The binder covers a mostly helical surface of S-adenosylmethionine decarboxylase, an enzyme of polyamine synthesis. Leucine, valine, phenylalanine and tyrosine side chains form a hydrophobic patch there, bordered by polar and charged residues, many of them acidic.

Target sequence: MGVVAIKQIEPAQEVWGIASSIDIYDCDPDKIRDADYIKNFVRDLCDLIDMKRFGETQVVHFGEDEKVAGFSMVQLIETSLISAHFANMTNTTYLDVFSCKPYDPEVVKNFAAGYFGGSTTNINVTYRK

Starting binder sequence: NLNSPAAAAERERNAILMQGLYDQLSRMASSPEDFAAIFRKKEKKIERAVKVSKKGEEAGKILGQIQKLAKEAKPGDLEKMLELFAELVEVLQ

Predicted structure:
């Protein structure tokens, strides 16, 4: 399922957009706790996959329940949105990229893993109709 | 200043970006024209990455070769374009 997804989807009638859910394990704890680094990641990812950001990147730390505490991020893009949660307890990044403009989910996964220094990943791609 | 912490951080992000661009080119470009179109969109960022690198002369020579091939986009050049880009990425690590 990690084969070049955007080249698999040429008939527009059956697929409206691509949603990727990407888990990145064993991330660098300093990087996922740095709001400016997260903002840089969003800028660089959007530049890489040619997505135009709309408005500022929202990065907010939620911390009352330590089991799930960490930064959450949301970025509207003109073709849909990107979001993530960076879990402090496990140093895991949960990244979602949804766009009606085609992109390669494998490129996103590899870029994000490199950016946050993760060692292993999990990816699930949904073709939205 | 090439030795500042800010410059080192930019080079780290550039190395990740360049790897991402190679991954994109290798998976998405099916012809020299495809490579050239994708490359041209990113050319300013690639030039910046070379400019701030510690191996600028070596990286600049490789970039020049890529730029020449992308301008001509001759049939059969895709594999060489990708090989040179991979070499550029390695130099910028």
């Amino acid at each position: 399922m990690g084969v070049v997804a955007i080249k698999q989807i040429e008939p527009a009638q059956e697929v409206w957009g691509i949603a990727s859910s990407i888990d990145i394990y064993d991330c660098d704890p300093d990087k996922i706790r740095d709001a400016d680094y997260i903002k840089n990641f969003v800028r660089d990812l959007c530049d890489l996959i040619d997505m135009k950001r709309f408005g500022e990147t929202q990065v907010v730390h939620f911390g009352e329940d330590e089991k799930v505490a960490g930064f959450s991020m949301v970025q509207l893009i003109e073709t849909s949105l990107i979001s993530a949660h960076f879990a402090n307890m496990t140093n895991t990044t949960y990244l979602d990229v949804f766009s009606c403009k085609p992109y390669d989910p494998e490129v996103v996964k590899n870029f994000a893993a490199g950016y946050f220094g993760g060692s292993t990943t999990n990816i699930n791609v949904t073709y939205r109709k | 200043n090439l030795n500042s912490p800010a410059a080192a951080a930019e080079r780290e992000r550039n190395a990740i970006l360049m790897q991402g661009l190679y991954d994109q080119l290798s998976r998405m470009a099916s012809s020299p024209e495809d490579f050239a179109a994708i490359f041209r969109k990113k050319e300013k960022k690639i030039e910046r990455a070379v400019k701030v690198s510690k191996k600028g002369e070596e990286a600049g020579k490789i970039l020049g070769q890529i730029q020449k091939l992308a301008k001509e986009a001759k049939p059969g050049d895709l594999e060489k374009m990708l090989e040179l880009f991979a070499e550029l990425v390695e130099v910028l690590q």

The binder is a helical miniprotein of 93 residues. Its first helix lies across the target's Leu48, Val107, Phe111 and Tyr115, while its second meets the target's Asp47 and Asp50. All structures here, and every verdict on binding, are computed rather than measured. Each trial is compared with the working design, the best version so far.

## Trial 1: Q24L

Q24L is predicted to improve binding. On the binder's first helix, Gln24 touches target Val107 and hydrogen bonds to the backbone of target Leu48. Leucine gives up that bond and rests against both residues, suggesting that this spot favors hydrophobic contact over a polar amide. Leu24 joins the working design.

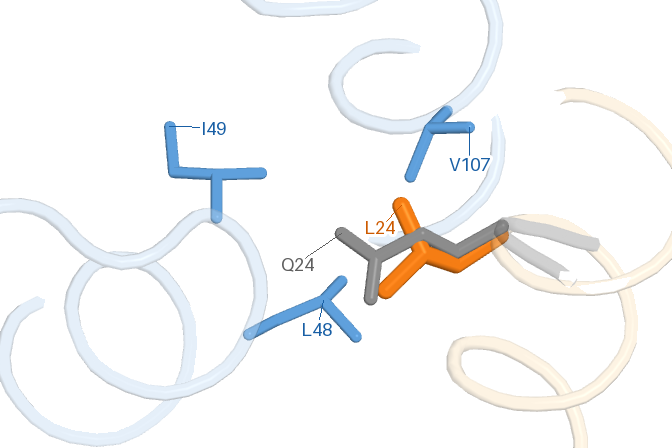
Q24L beside target Leu48, Ile49 and Val107, with the old side chain in gray, the new one in orange and target residues in blue. Here and below, any dashes link polar atoms that lie close in one sampled model; the text goes by what most predictions agree on, which may be fewer bonds.

## Trial 2: S30E+E83K

S30E+E83K is expected to make little difference. Neither original residue engages the target. The new Glu30, in a binder loop, only grazes target Lys7, and Lys83 on the fourth helix stays out of the interface. The pair is not kept.

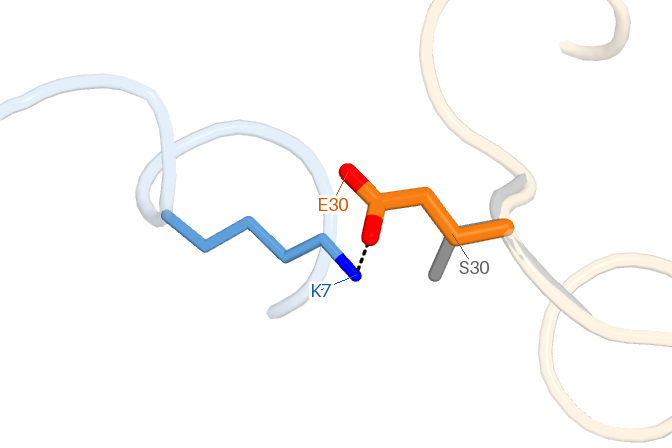
S30E near target Lys7, with the old binder laid onto the new pose.

## Trial 3: V89A

V89A leaves predicted binding about where it was. This position on the binder's fourth helix has no lasting contact with the target as either valine or alanine, so the working design stays as it is.

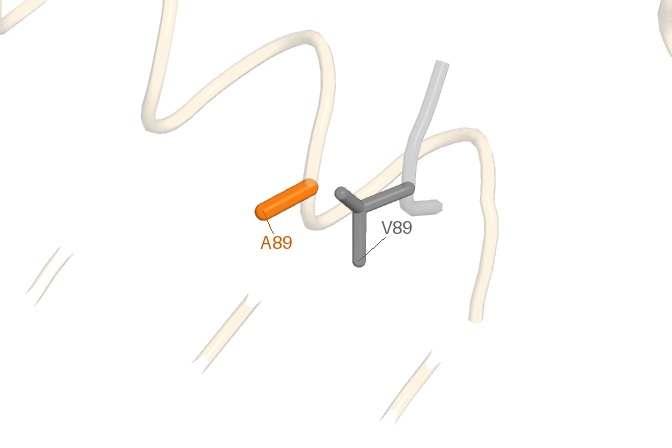
V89A, with no target residue close enough to draw.

## Trial 4: L24I

L24I is expected to hurt. Isoleucine meets target Leu48 and Val107 just as leucine does, so the contacts alone do not explain the loss. It branches closer to the backbone, which may suit the helix or the local packing less well. Leucine stays.

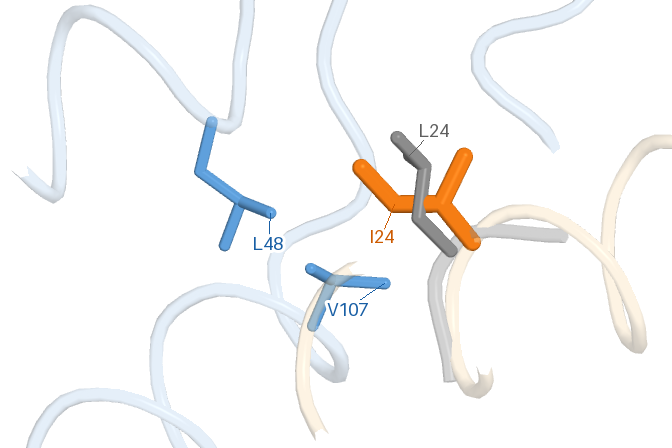
L24I against target Leu48 and Val107.

## Trial 5: R27G+M28F

R27G+M28F is predicted to impair binding severely. Arg27, on the binder's first helix, lies against target Asp104 and Glu106 and forms a salt bridge with Asp104. Glycine loses all of this. Phe28 settles against target Tyr103 and Asp104, where methionine only brushed Asp104, but the binder shifts. Its Asp23 loses a hydrogen bond to target Asn110, and its Leu24 leaves target Leu48 and Val107. Either substitution could be responsible, and both are dropped.

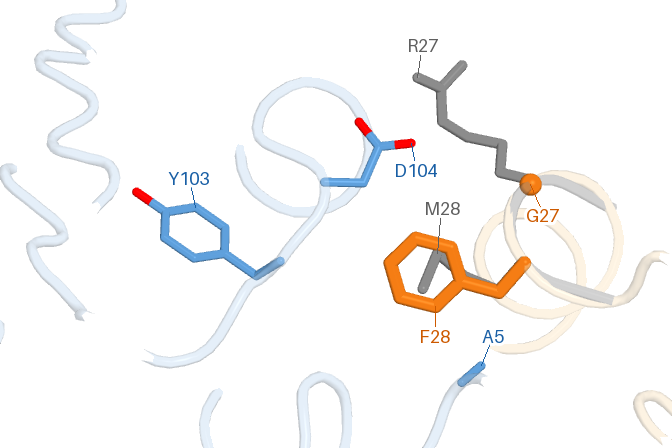
R27G+M28F near target Ala5, Tyr103 and Asp104, with the old binder laid onto the new pose.

## Trial 6: R27G

On its own, R27G is also expected to hurt badly. The contacts with target Asp104 and Glu106 vanish again, binder Asp23 loses its bond to target Asn110, and binder Leu24 parts from target Leu48. Replacing the arginine is therefore enough for a large loss. It probably anchors the helix to the acidic rim, and flexible glycine may also weaken the helix itself. Arg27 stays.

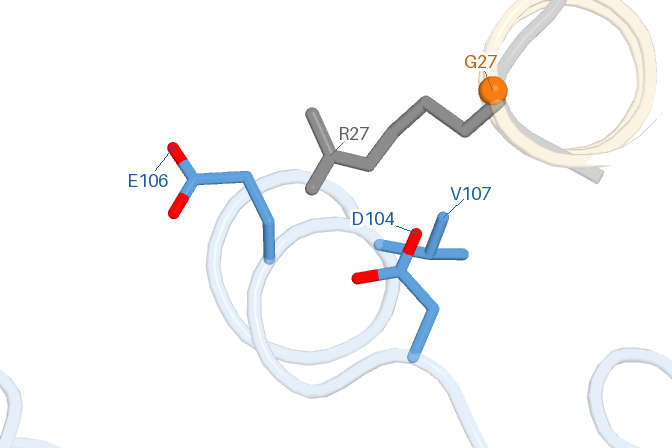
R27G beside target Asp104, Glu106 and Val107.

## Trial 7: E12D+K42G

With E12D+K42G, predicted binding falls sharply. Binder Glu12 forms a salt bridge with target Lys31, which the shorter aspartate does not maintain. On the second helix, binder Lys42 pairs with target Asp50 and hydrogen bonds to the backbone of target Asp47 and Leu48, and glycine offers nothing in its place. Both losses could matter, and the pair is discarded.

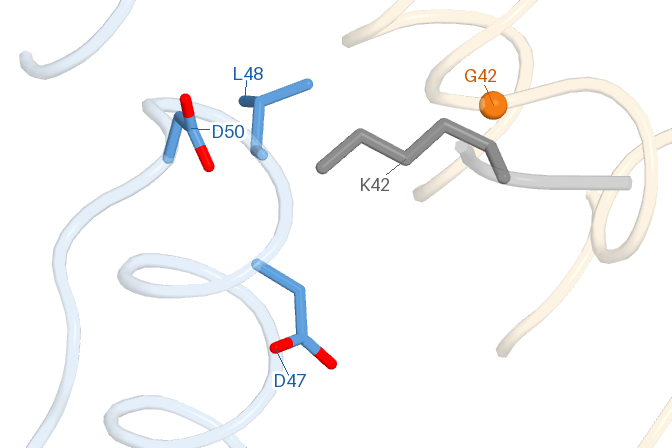
K42G beside target Asp47, Leu48 and Asp50.

## Trial 8: M28Q+E57G

M28Q+E57G is expected to help. Where binder Met28 only brushes target Asp104, glutamine's amide donates a hydrogen bond to it. Position 57, on the binder's third helix, is outside the interface before and after. The new bond is the likelier explanation, though the substitutions are not tested separately. Both enter the working design.

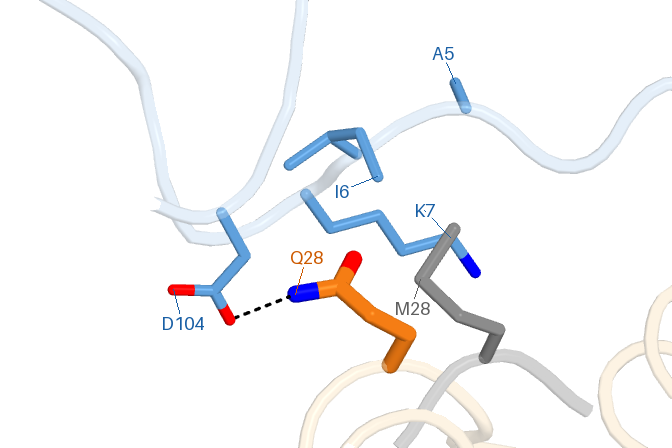
M28Q among target Ala5, Ile6, Lys7 and Asp104.

## Trial 9: G20F

G20F is predicted to impair binding greatly. Gly20, on the binder's first helix, sits just within reach of target Leu48, Val107 and Phe111. With phenylalanine there, the binder cannot be placed reliably on the target. The helix probably passes too close to the surface to fit a ring, and glycine is retained.

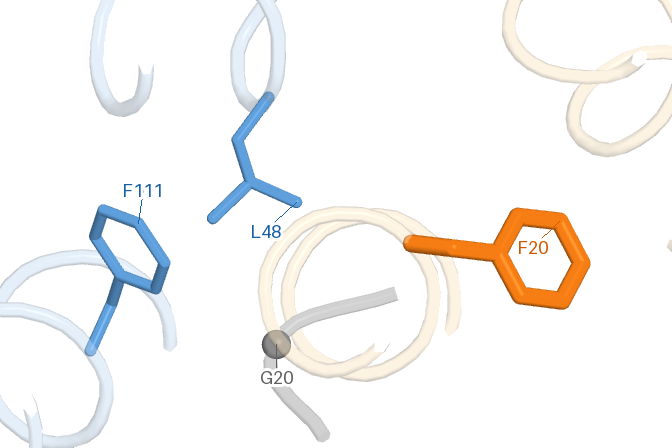
G20F near target Leu48 and Phe111, with the variant laid onto the earlier design's pose.

## Trial 10: L17V

L17V is predicted to improve binding. Leu17, on the binder's first helix, rests against target Phe111. Valine keeps that contact and also meets target Asp44. It cannot hydrogen bond to the aspartate through its side chain, so the gain presumably reflects a closer fit. Val17 is carried forward.

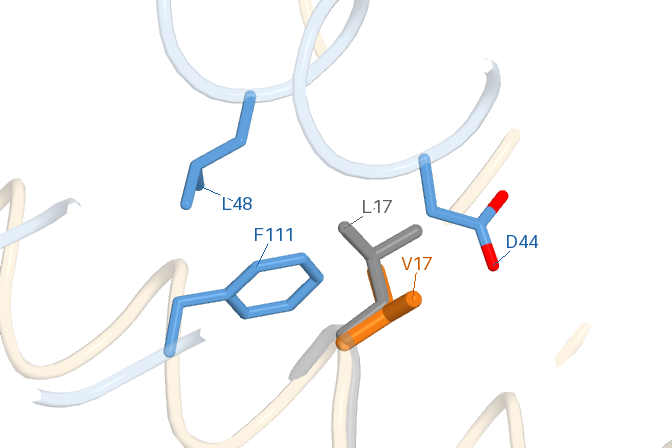
L17V beside target Asp44, Leu48 and Phe111.

## Trial 11: E12L+K45R

Together, E12L+K45R are expected to hurt. Uncharged leucine loses binder Glu12's salt bridge to target Lys31. Binder Lys45 by now only skims target Asp44, and arginine finds no lasting partner. A new contact between binder Ser30 and target Lys7 does not compensate. The missing salt bridge is the likelier cause, though it is not isolated. Neither substitution is kept.

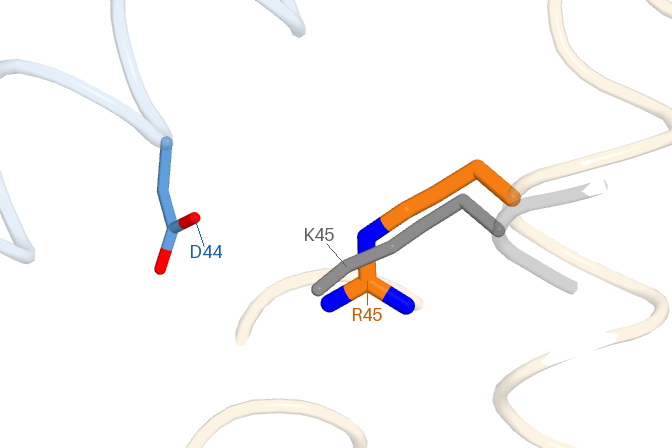
K45R near target Asp44.

## Trial 12: V17Y

V17Y is predicted to leave binding roughly unchanged. Tyrosine keeps target Phe111, trades Asp44 for Asp47 and Leu48, and hydrogen bonds to Asp47. Meanwhile binder Lys42 gains contact with target Leu48 and binder Leu24 loses it. The gains and losses seem to cancel, and valine remains.

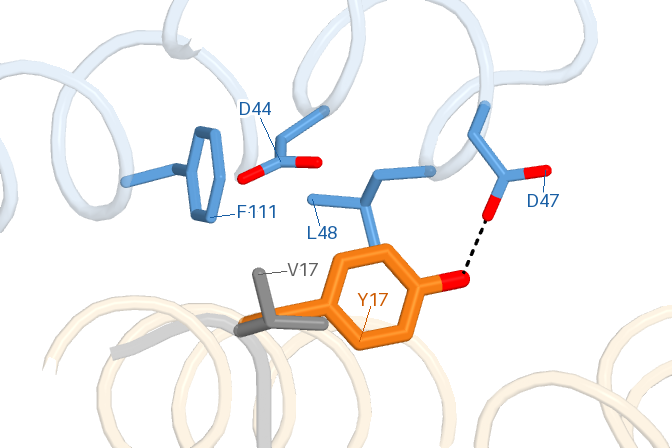
V17Y among target Asp44, Asp47, Leu48 and Phe111.

## Trial 13: R13K+L21S

R13K+L21S is predicted to impair binding. Binder Arg13 lies against target Asn40 and Tyr115. Lysine loses those contacts while keeping a positive charge near target Arg43. Further along the first helix, small, polar Ser21 hardly reaches target Leu48, which leucine covered, and binder Lys42 also loses its salt bridge to target Asp50. Reduced packing at either substituted position could explain the result, and the pair is set aside.

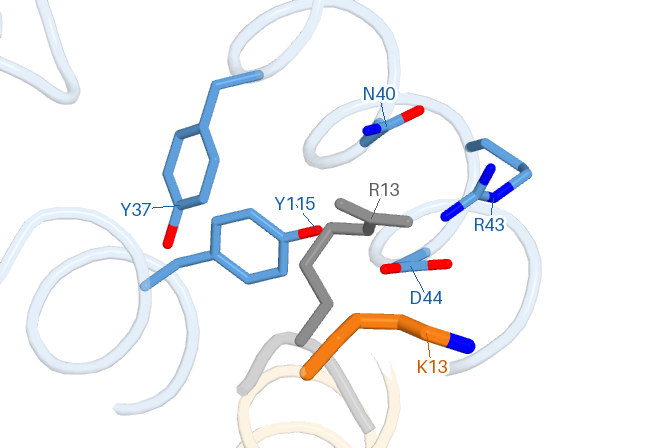
R13K among target Tyr37, Asn40, Arg43, Asp44 and Tyr115.

## Trial 14: D23F

D23F is expected neither to help nor to hurt. Binder Asp23 hydrogen bonds to target Asn110, whereas phenylalanine spreads across target Glu106, Val107 and Asn110. The broader contact apparently makes up for the lost bond. The working design keeps aspartate.

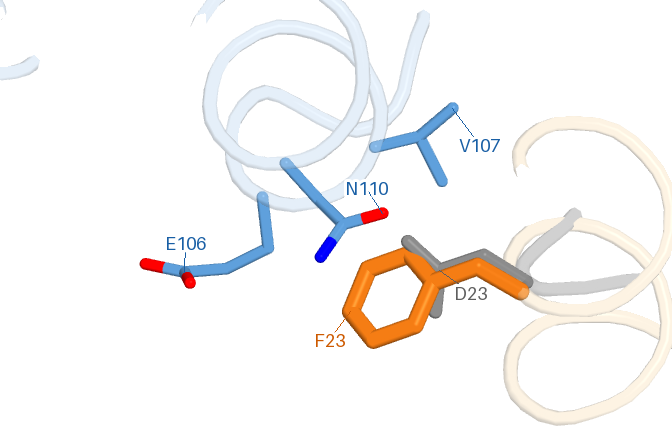
D23F against target Glu106, Val107 and Asn110.

## Trial 15: I16F

Predicted binding holds steady with I16F. Ile16, on the binder's first helix, touches target Phe111 and Tyr115. The aromatic ring keeps Tyr115 and exchanges Phe111 for Gly114, which looks like an even trade. Isoleucine stays.

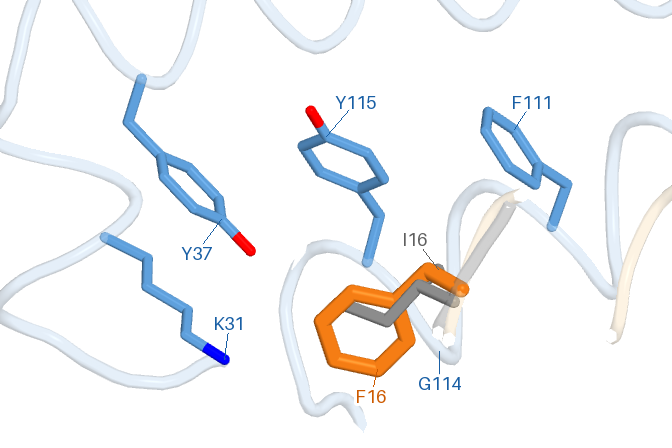
I16F with target residues including Phe111, Gly114 and Tyr115.

## Trial 16: I16F+Q28R

I16F+Q28R is expected to have little net effect. Binder Phe16 behaves as before. Arg28 replaces glutamine's hydrogen bond to target Asp104 with a salt bridge and also bonds to the backbone of target Lys7. Since I16F alone is neutral, arginine seems to add little, perhaps because ordering and desolvating its long, charged side chain offsets the new bonds. Neither is adopted.

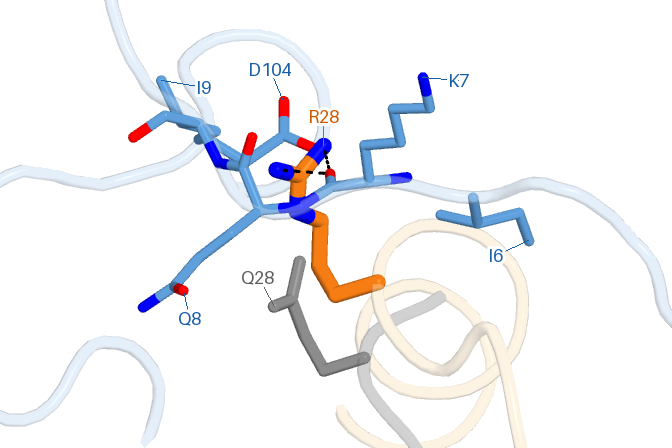
Q28R beside target Ile6, Lys7, Gln8, Ile9 and Asp104.

## Trial 17: L24Q

L24Q, which restores the starting residue, is predicted to impair binding. Glutamine still touches target Val107 but again swaps hydrophobic contact with target Leu48 for a backbone hydrogen bond. Binder Gln28 also loses its bond to target Asp104. This agrees with the first trial, and Leu24 is retained.

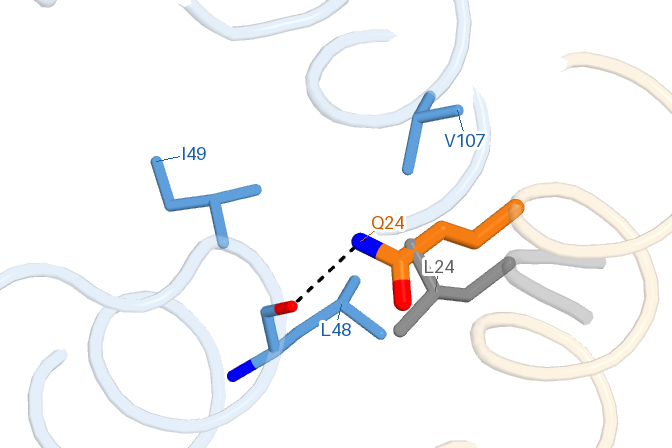
L24Q beside target Leu48, Ile49 and Val107.

## Trial 18: G20R

G20R is expected to hurt severely. Binder Gly20 lightly contacts target Leu48 and Phe111, and with arginine no dependable arrangement of the complex emerges. An aromatic residue and a charged one have now failed alike, which points to size as the problem. Glycine stays.

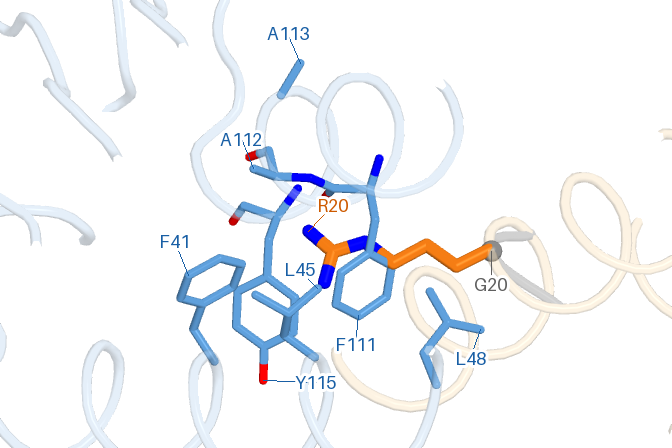
G20R among target residues including Leu48, Phe111 and Tyr115, with the variant laid onto the earlier design's pose.

## Trial 19: V17H

V17H is predicted to impair binding. Histidine keeps valine's contact with target Asp44 but loses target Phe111, which leucine, valine and tyrosine all reach. Its polar ring is probably a poorer partner for that hydrophobic side chain. Val17 remains.

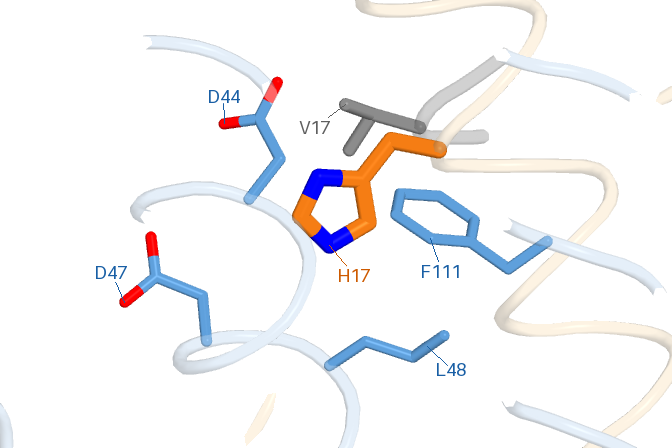
V17H near target Asp44, Asp47, Leu48 and Phe111.

## The final design

The best design overall is the working design from trial 10, carrying L17V+Q24L+M28Q+E57G. It is predicted to bind far better than the starting binder, and its interface is modelled with confidence.

Final binder sequence: NLNSPAAAAERERNAIVMQGLYDLLSRQASSPEDFAAIFRKKEKKIERAVKVSKKGGEAGKILGQIQKLAKEAKPGDLEKMLELFAELVEVLQ

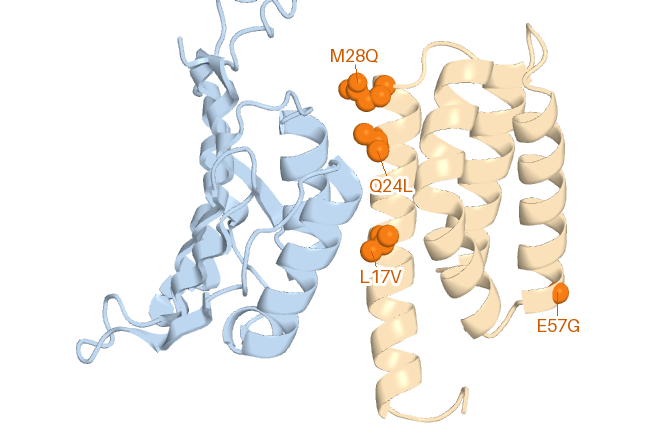
The whole final complex, with the target in pale blue, the binder in pale orange and side chains that differ from the start as orange spheres.

## What this target wants

The predictions favor a helix that presents a close-fitting hydrophobic face to the target's Leu48, Val107, Phe111 and Tyr115. Binder positions 16, 17, 21 and 24 supply that face, with glycine at 20 where room appears scarce. Position 24 prefers leucine to isoleucine or glutamine. Position 17 does best with valine or tyrosine, which reach both target Phe111 and a nearby aspartate, while 16 accepts isoleucine or phenylalanine.

Around the patch, the predictions favor complementary polar side chains. The clearest case is binder Arg27 against target Asp104, with glutamine or arginine at 28 bonding to the same residue. Binder Lys41 and Lys42 pair with target Asp50, binder Glu12 with target Lys31, and binder Arg13 rests on target Asn40 and Tyr115, though none of these is tested alone. Position 23 takes either aspartate or phenylalanine.

The changes most clearly to avoid are bulk at binder position 20 and glycine in place of Arg27. Histidine at 17 is also predicted to weaken binding, as are combinations that strip the salt bridges at 12 and 42 or reduce the packing at 13 and 21.